Researcher: How does a nanobody grip a surface where hydrophobic side chains and prolines lie among charged and polar groups that are costly to strip of water? The target is an EthD domain-containing protein from Bacillales.

Target sequence: MAKFIVLYEEPNDKDGFEKHYMDVHIPLVNELPDIKRTSLDRVVNADNAKSAFYLHVEIEYEDLATLNASLSSPAGQKVKEDAVNLAPFLQAPPQILITD

Starting nanobody: QVQLQESGGGLVQAGGSLRLSCVASGRSMEDAFTVWFRQAPGKERKFVAAIARRKIKYAESVKGRFTISRDNAKNTVHLQMNSLKPEDTAVYYCHSAFGPGYLWYWGKGTQVTVSS

Structure prediction before any mutation:
Amino acid sequence: MAKFIVLYEEPNDKDGFEKHYMDVHIPLVNELPDIKRTSLDRVVNADNAKSAFYLHVEIEYEDLATLNASLSSPAGQKVKEDAVNLAPFLQAPPQILITD
Amino acid sequence: QVQLQESGGGLVQAGGSLRLSCVASGRSMEDAFTVWFRQAPGKERKFVAAIARRKIKYAESVKGRFTISRDNAKNTVHLQMNSLKPEDTAVYYCHSAFGPGYLWYWGKGTQVTVSS
């Protein structure tokens, strides 16, 4: 089981971020091949964190090879390109974790 | 190790121009999502410009004055800053994301100082 995890810090423009993320970005993410599960969790509290985290996104895959192939696909390129549209709402790039 | 280096900052009078460069050793910038942020003393970091493939976005405060571009032959992203104003004074940071390997360097940045 491999996971692609994205942590967003508090956006400068929450309403703009939420609208674009839910209306555009998530549909693109759902086109990624071979996803086992996707979860979106808004951060309520973060003890001992140096960042003001806002949104935790997790995409689960069967294994690391499947994860890498999915993210390198044409659908993965569309997701990456859409991050350009998210950047104006953010104070910092998202933090990314890959777990196996 | 992969490193992300900013350069091209300096002191310039209002109305002048500077060209910032961002290069990553060991990674291609061609497929990267590359973002410039800036941070003035005592302020939060603010978005300036972003580029991924052919998609480009600018902060409203810099539209028409700044141009972001990518030179694939040199594996470099540039930020051309024209008609500089004192309020553009800040440390400028370049960050890249989304590609083979994840390049998250909190680099030292490059100082841009615009005198009135």

Modeller: It needs to cover the nonpolar patches while leaving polar groups a partner. Every structure and binding effect here is computed rather than measured. Numbering is sequential along each chain, not by an antibody scheme, and residues are the binder's unless marked as the target's.

Researcher: What does I51L/F98W do?

Modeller: Predicted affinity is essentially unchanged, so the start remains the running best. I51 in CDR2 only grazes target V84, as F98 in CDR3 does target K80. The replacements cannot be placed reliably.

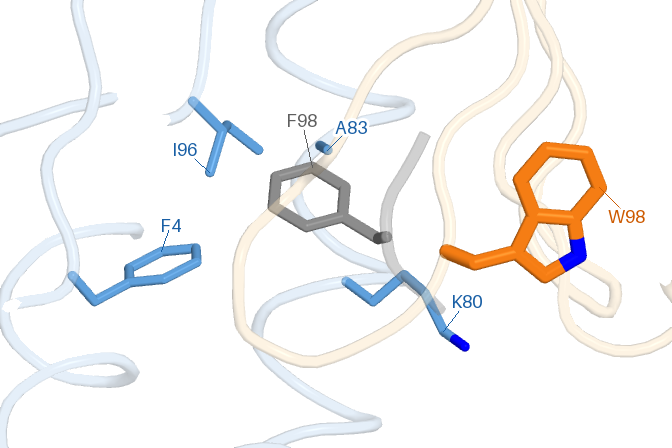
F98W, overlaid on the earlier pose, is shown with the old side chain gray, the new one orange, and target F4, K80, A83 and I96 blue. Each close-up shows one of several predicted models, with close polar atoms joined by dashes; the description keeps to bonds found in a majority of the models.

Researcher: And D31S/A52T?

Modeller: This candidate is expected to reduce affinity. D31 in CDR1 has a backbone hydrogen bond with target K80, and A52 in CDR2 just reaches target V84. The new geometry is uncertain, leaving the loss unexplained.

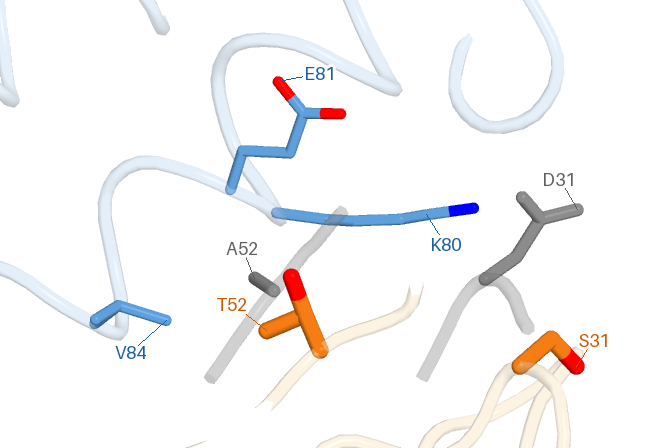
A52T/D31S is shown with target K80, E81 and V84.

Researcher: What about F33Y/W104L?

Modeller: Affinity is expected to hold steady, and neither edit is kept. In CDR1, Y33 preserves phenylalanine's contacts with target A83 and V84. In CDR3, L104 retains target I96 but loses the tryptophan's contacts with target P93 and P94, which appear dispensable in this pairing.

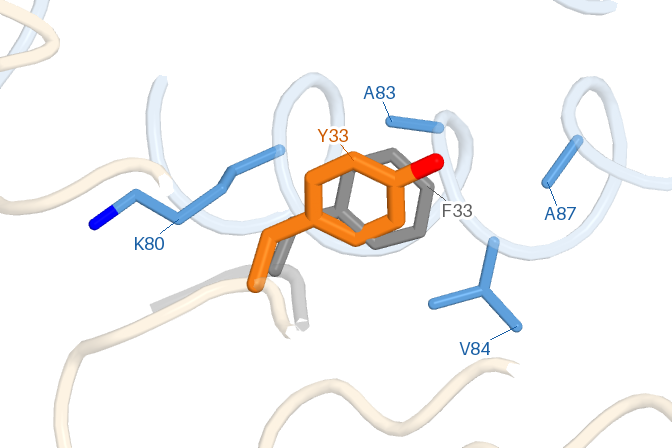
F33Y is shown with target K80, A83, V84 and A87.

Researcher: How does A52S/Y102D fare?

Modeller: Reduced affinity is expected. A52 lies at the edge of target V84, while Y102 in CDR3 rests against target F4. A carboxylate may suit that nonpolar neighbour poorly, but there is no dependable pose, and either edit could be responsible.

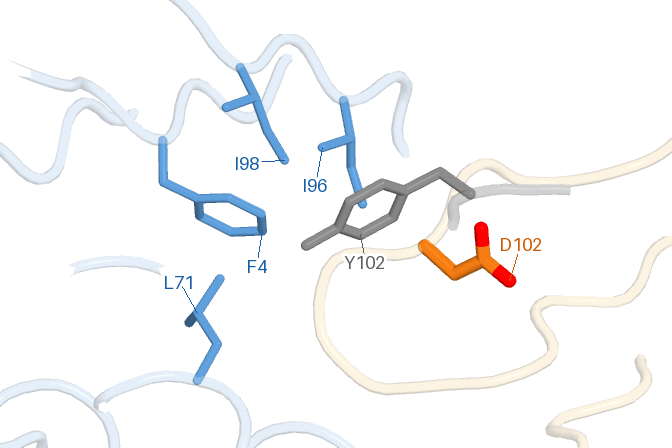
Y102D is shown with target F4, L71, I96 and I98.

Researcher: And F33W/K55F?

Modeller: The pair is expected to reduce affinity. F33 meets target A83 and V84, and K55 in CDR2 leans on the same valine. Bulkier rings might crowd this helix, though their placement is unresolved.

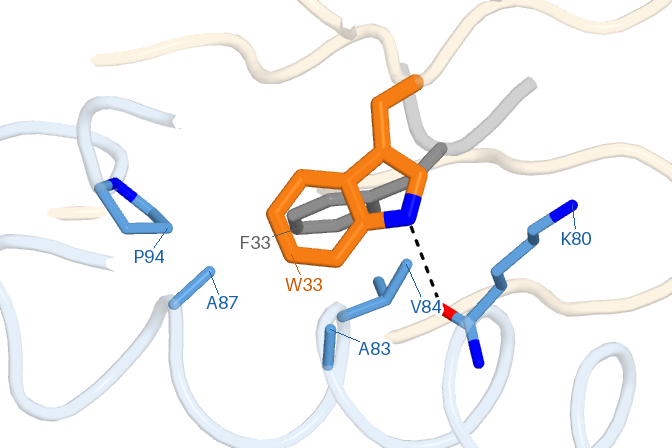
F33W is shown with target K80, A83, V84, A87 and P94.

Researcher: What happens with H95M/W104V?

Modeller: Predicted affinity falls. H95 and W104 in CDR3 both cover target P93, and W104 extends to target P94 and I96. Aromatic rings sit well against proline, so removing both may cost packing, but no trustworthy structure confirms it.

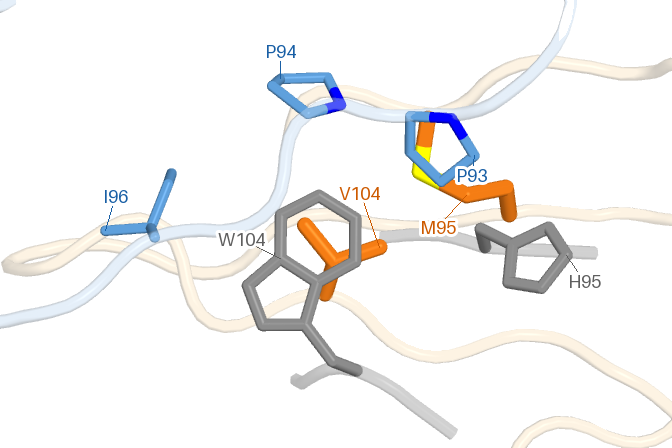
W104V/H95M is shown with target P93, P94 and I96.

Researcher: What of D31E/Y102R?

Modeller: It is expected to reduce affinity. The original residues contact target K80 and F4 respectively, and the new contacts are unknown. Both charges at position 102 now coincide with losses, hinting at a nonpolar preference, although neither edit comes alone.

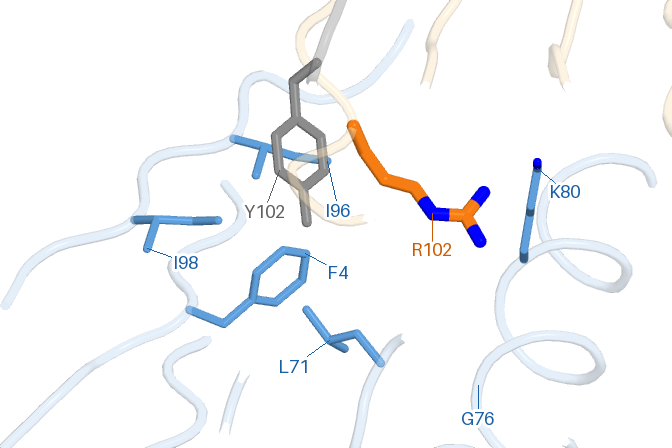
Y102R is shown with target F4, L71, G76, K80, I96 and I98.

Researcher: And D31Y/R53Y?

Modeller: A reduction in affinity is expected. D31 hydrogen-bonds to target K80, and R53 in CDR2 forms a salt bridge with target E81. The pose is unclear, but neutral tyrosine cannot replace that charge pair, which may contribute.

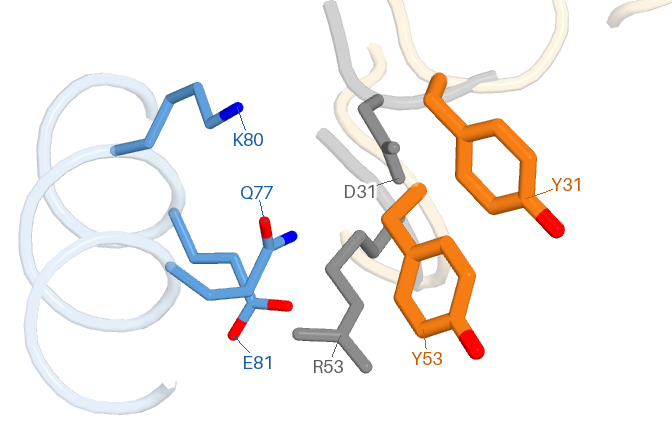
R53Y/D31Y is shown with target Q77, K80 and E81.

Researcher: How about A50K/R53K?

Modeller: This too is expected to reduce affinity. A50 in CDR2 lightly brushes target V84 and A87, where a long, charged side chain may not fit. K53 keeps the charge but may pair with target E81 less well than arginine. Neither inference has a reliable pose behind it.

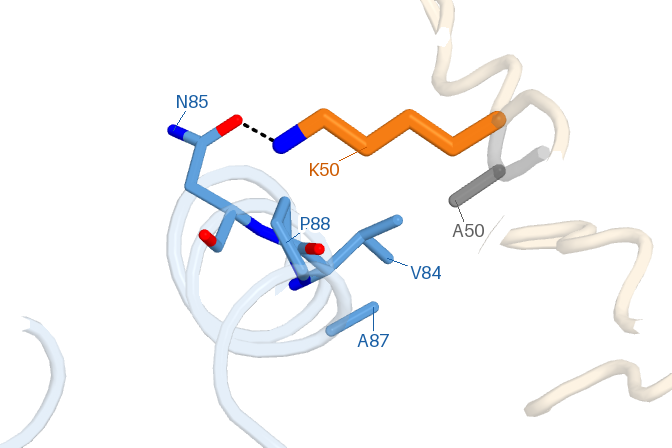
A50K is shown with target V84, N85, A87 and P88.

Researcher: What does A97Q/Y102W do?

Modeller: It is expected to enhance affinity and becomes the running best. Where Y102 meets only target F4, W102 also reaches target L71, G76, V79 and K80, suggesting that the larger ring fills a mostly nonpolar patch. Q97, also in CDR3, lies against target K80, which alanine hardly reaches.

The backbone hydrogen bond to target K80 from D31 gives way to one from G101. Framework E44 gains a hydrogen bond to target N12 and contact with target Q91. Neither edit can take sole credit.

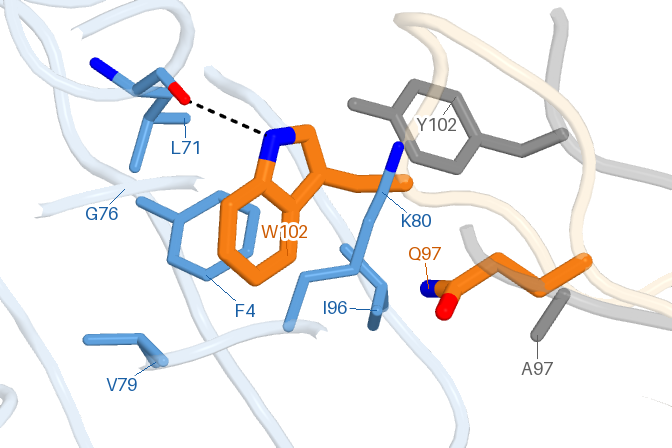
Y102W/A97Q is shown with target F4, L71, G76, V79, K80 and I96, the old binder overlaid on the new pose.

Researcher: From there, what about Q97N/G99N?

Modeller: Expected affinity stays about level, so the running best stands. Q97's packing and G99's backbone hydrogen bond with target K80 are replaced by hydrogen bonds from the asparagines. F98 gains a backbone hydrogen bond to that lysine, while W106 loses target A92. These changes may offset one another.

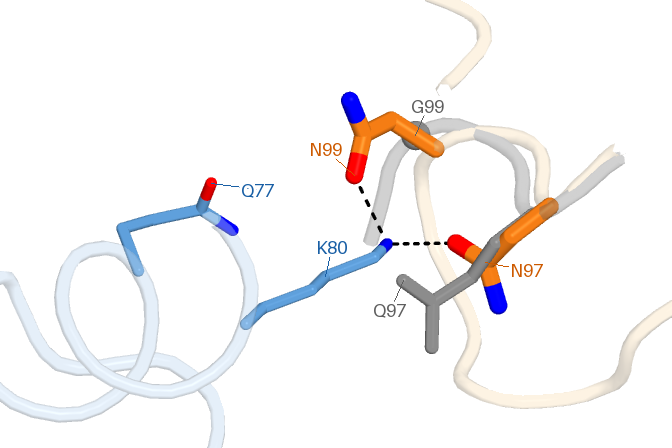
Q97N/G99N is shown with target Q77 and K80.

Researcher: And L103M/W104Y?

Modeller: This candidate is expected to reduce affinity sharply. In the running best, L103 contacts target I96 and W104 covers target P93 and P94. A more flexible chain and a smaller, hydroxyl-bearing ring may fit that nonpolar surface poorly, though their positions are uncertain.

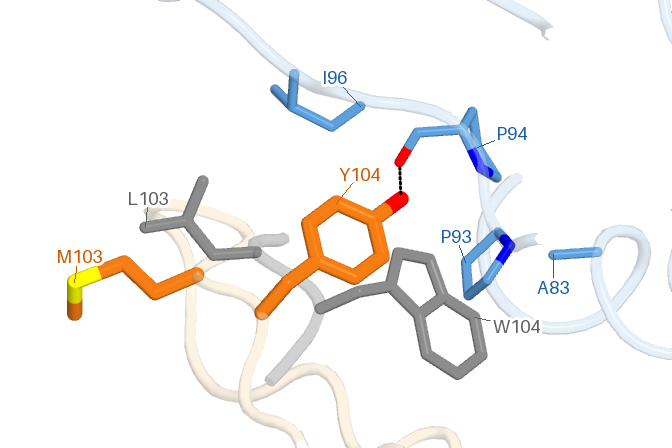
W104Y/L103M is shown with target A83, P93, P94 and I96.

Researcher: How does K57Y/G99P fare?

Modeller: A large drop in affinity is predicted. K57 in CDR2 lies along target V84, N85 and P88, and G99 has its backbone hydrogen bond with target K80. Proline could distort CDR3, or tyrosine could fit badly where lysine lies. No credible pose separates these possibilities.

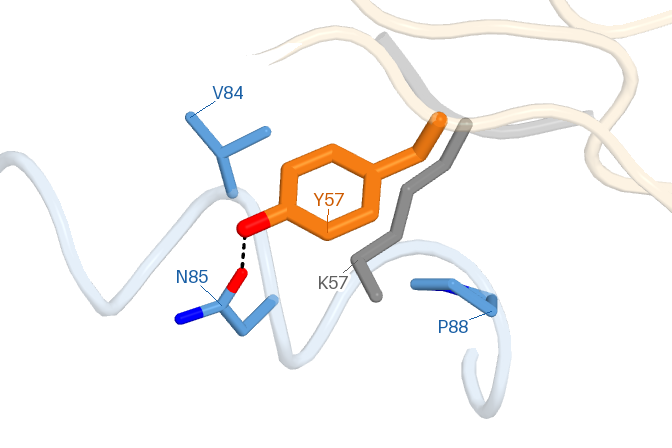
K57Y is shown with target V84, N85 and P88.

Researcher: What happens with F33I/P100N?

Modeller: The pair is expected to enhance affinity greatly, and both edits carry forward. F33, by now against target K80 and E81, becomes an isoleucine touching just the lysine. In CDR3, P100 skims target K80, and N100 only skims target Q77 and K80. W104 gains target A83. These modest shifts do not explain so large a gain, though replacing proline may let the loop settle.

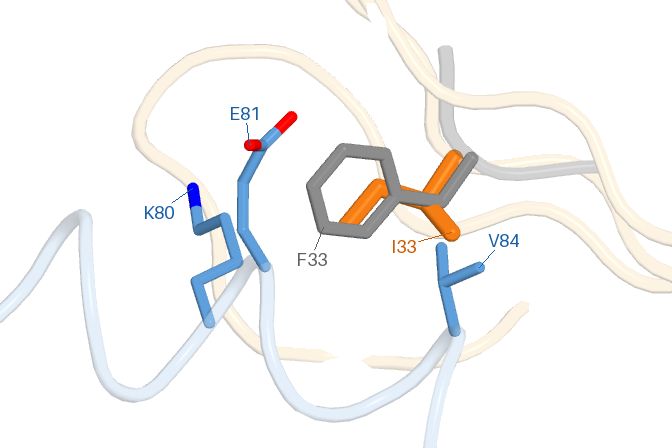
F33I is shown with target K80, E81 and V84.

Researcher: And A52L/L103F?

Modeller: Enhanced affinity is expected, making this the running best. L52 presses against target E81 and V84, where alanine scarcely reaches the valine. F103 keeps leucine's contact with target I96 and adds target I98. Both larger side chains plausibly fill spare room. Meanwhile, I33 moves from target K80 to target E81 and V84, K57 loses target V84, and framework R45 gains a salt bridge with target E9.

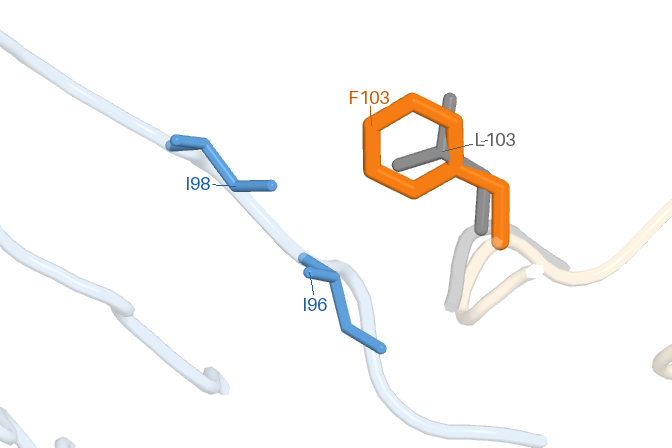
L103F is shown with target I96 and I98.

Researcher: What about K57Y/W104L?

Modeller: It is expected to reduce affinity substantially. K57 contacts target P88, and W104 spans target A83, P93 and P94; their replacements cannot be located with confidence. W104L is tolerated earlier alongside F33Y, whereas both K57Y candidates fare badly. That casts suspicion on tyrosine, but the interface has changed and neither edit is isolated.

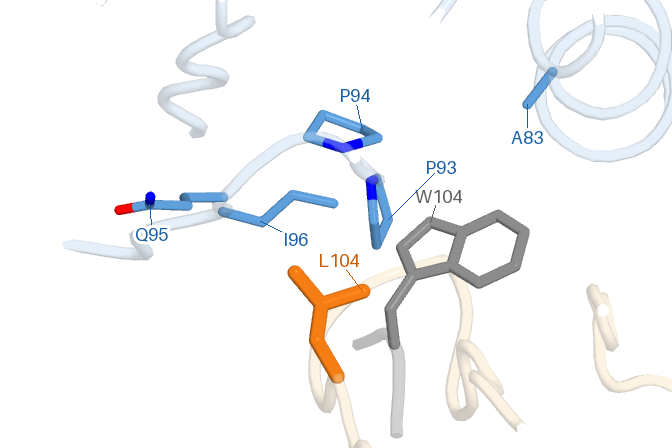
W104L is shown with target A83, P93, P94, Q95 and I96.

Researcher: Which design is best overall?

Modeller: The one carrying F33I/A52L/A97Q/P100N/Y102W/L103F. It is expected to enhance affinity greatly over the start, and its interface is confidently predicted.

Final sequence: QVQLQESGGGLVQAGGSLRLSCVASGRSMEDAITVWFRQAPGKERKFVAAILRRKIKYAESVKGRFTISRDNAKNTVHLQMNSLKPEDTAVYYCHSQFGNGWFWYWGKGTQVTVSS

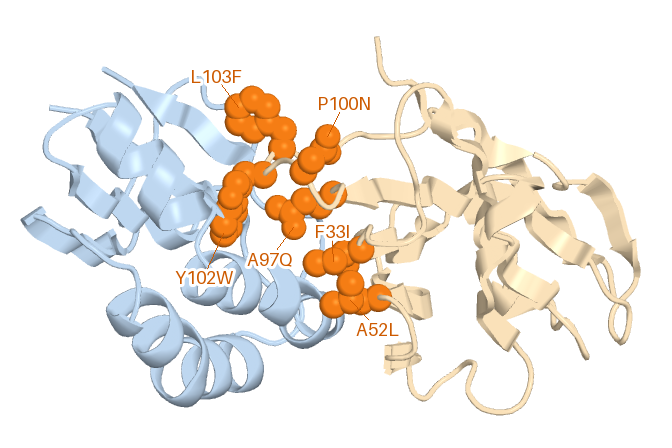
The final complex is shown with the target pale blue, the binder pale orange, and side chains that differ from the start as orange spheres.

Researcher: So what does this target want from a binder?

Modeller: The predictions favor an aromatic CDR3: W102 in the patch around target F4, L71 and V79, F103 on target I96 and I98, and W104 with H95 around target P93. Target K80 takes backbone hydrogen bonds from G99 and G101, with Q97 alongside, and asparagine is favored over proline at 100 when paired with I33.

Aliphatic I33 and L52 suit the helix at target V84, while R53 supplies a positive charge for target E81. In the framework, aromatic F37 and F47 cover the stretch from target A87 to P93, and E44 and R45 provide polar partners for target N12 and E9.

Because the edits come in pairs, the cautions are tentative. The predictions favor avoiding charge at 102, proline at 99 and tyrosine at 57, and leaving R53 and W104 in place.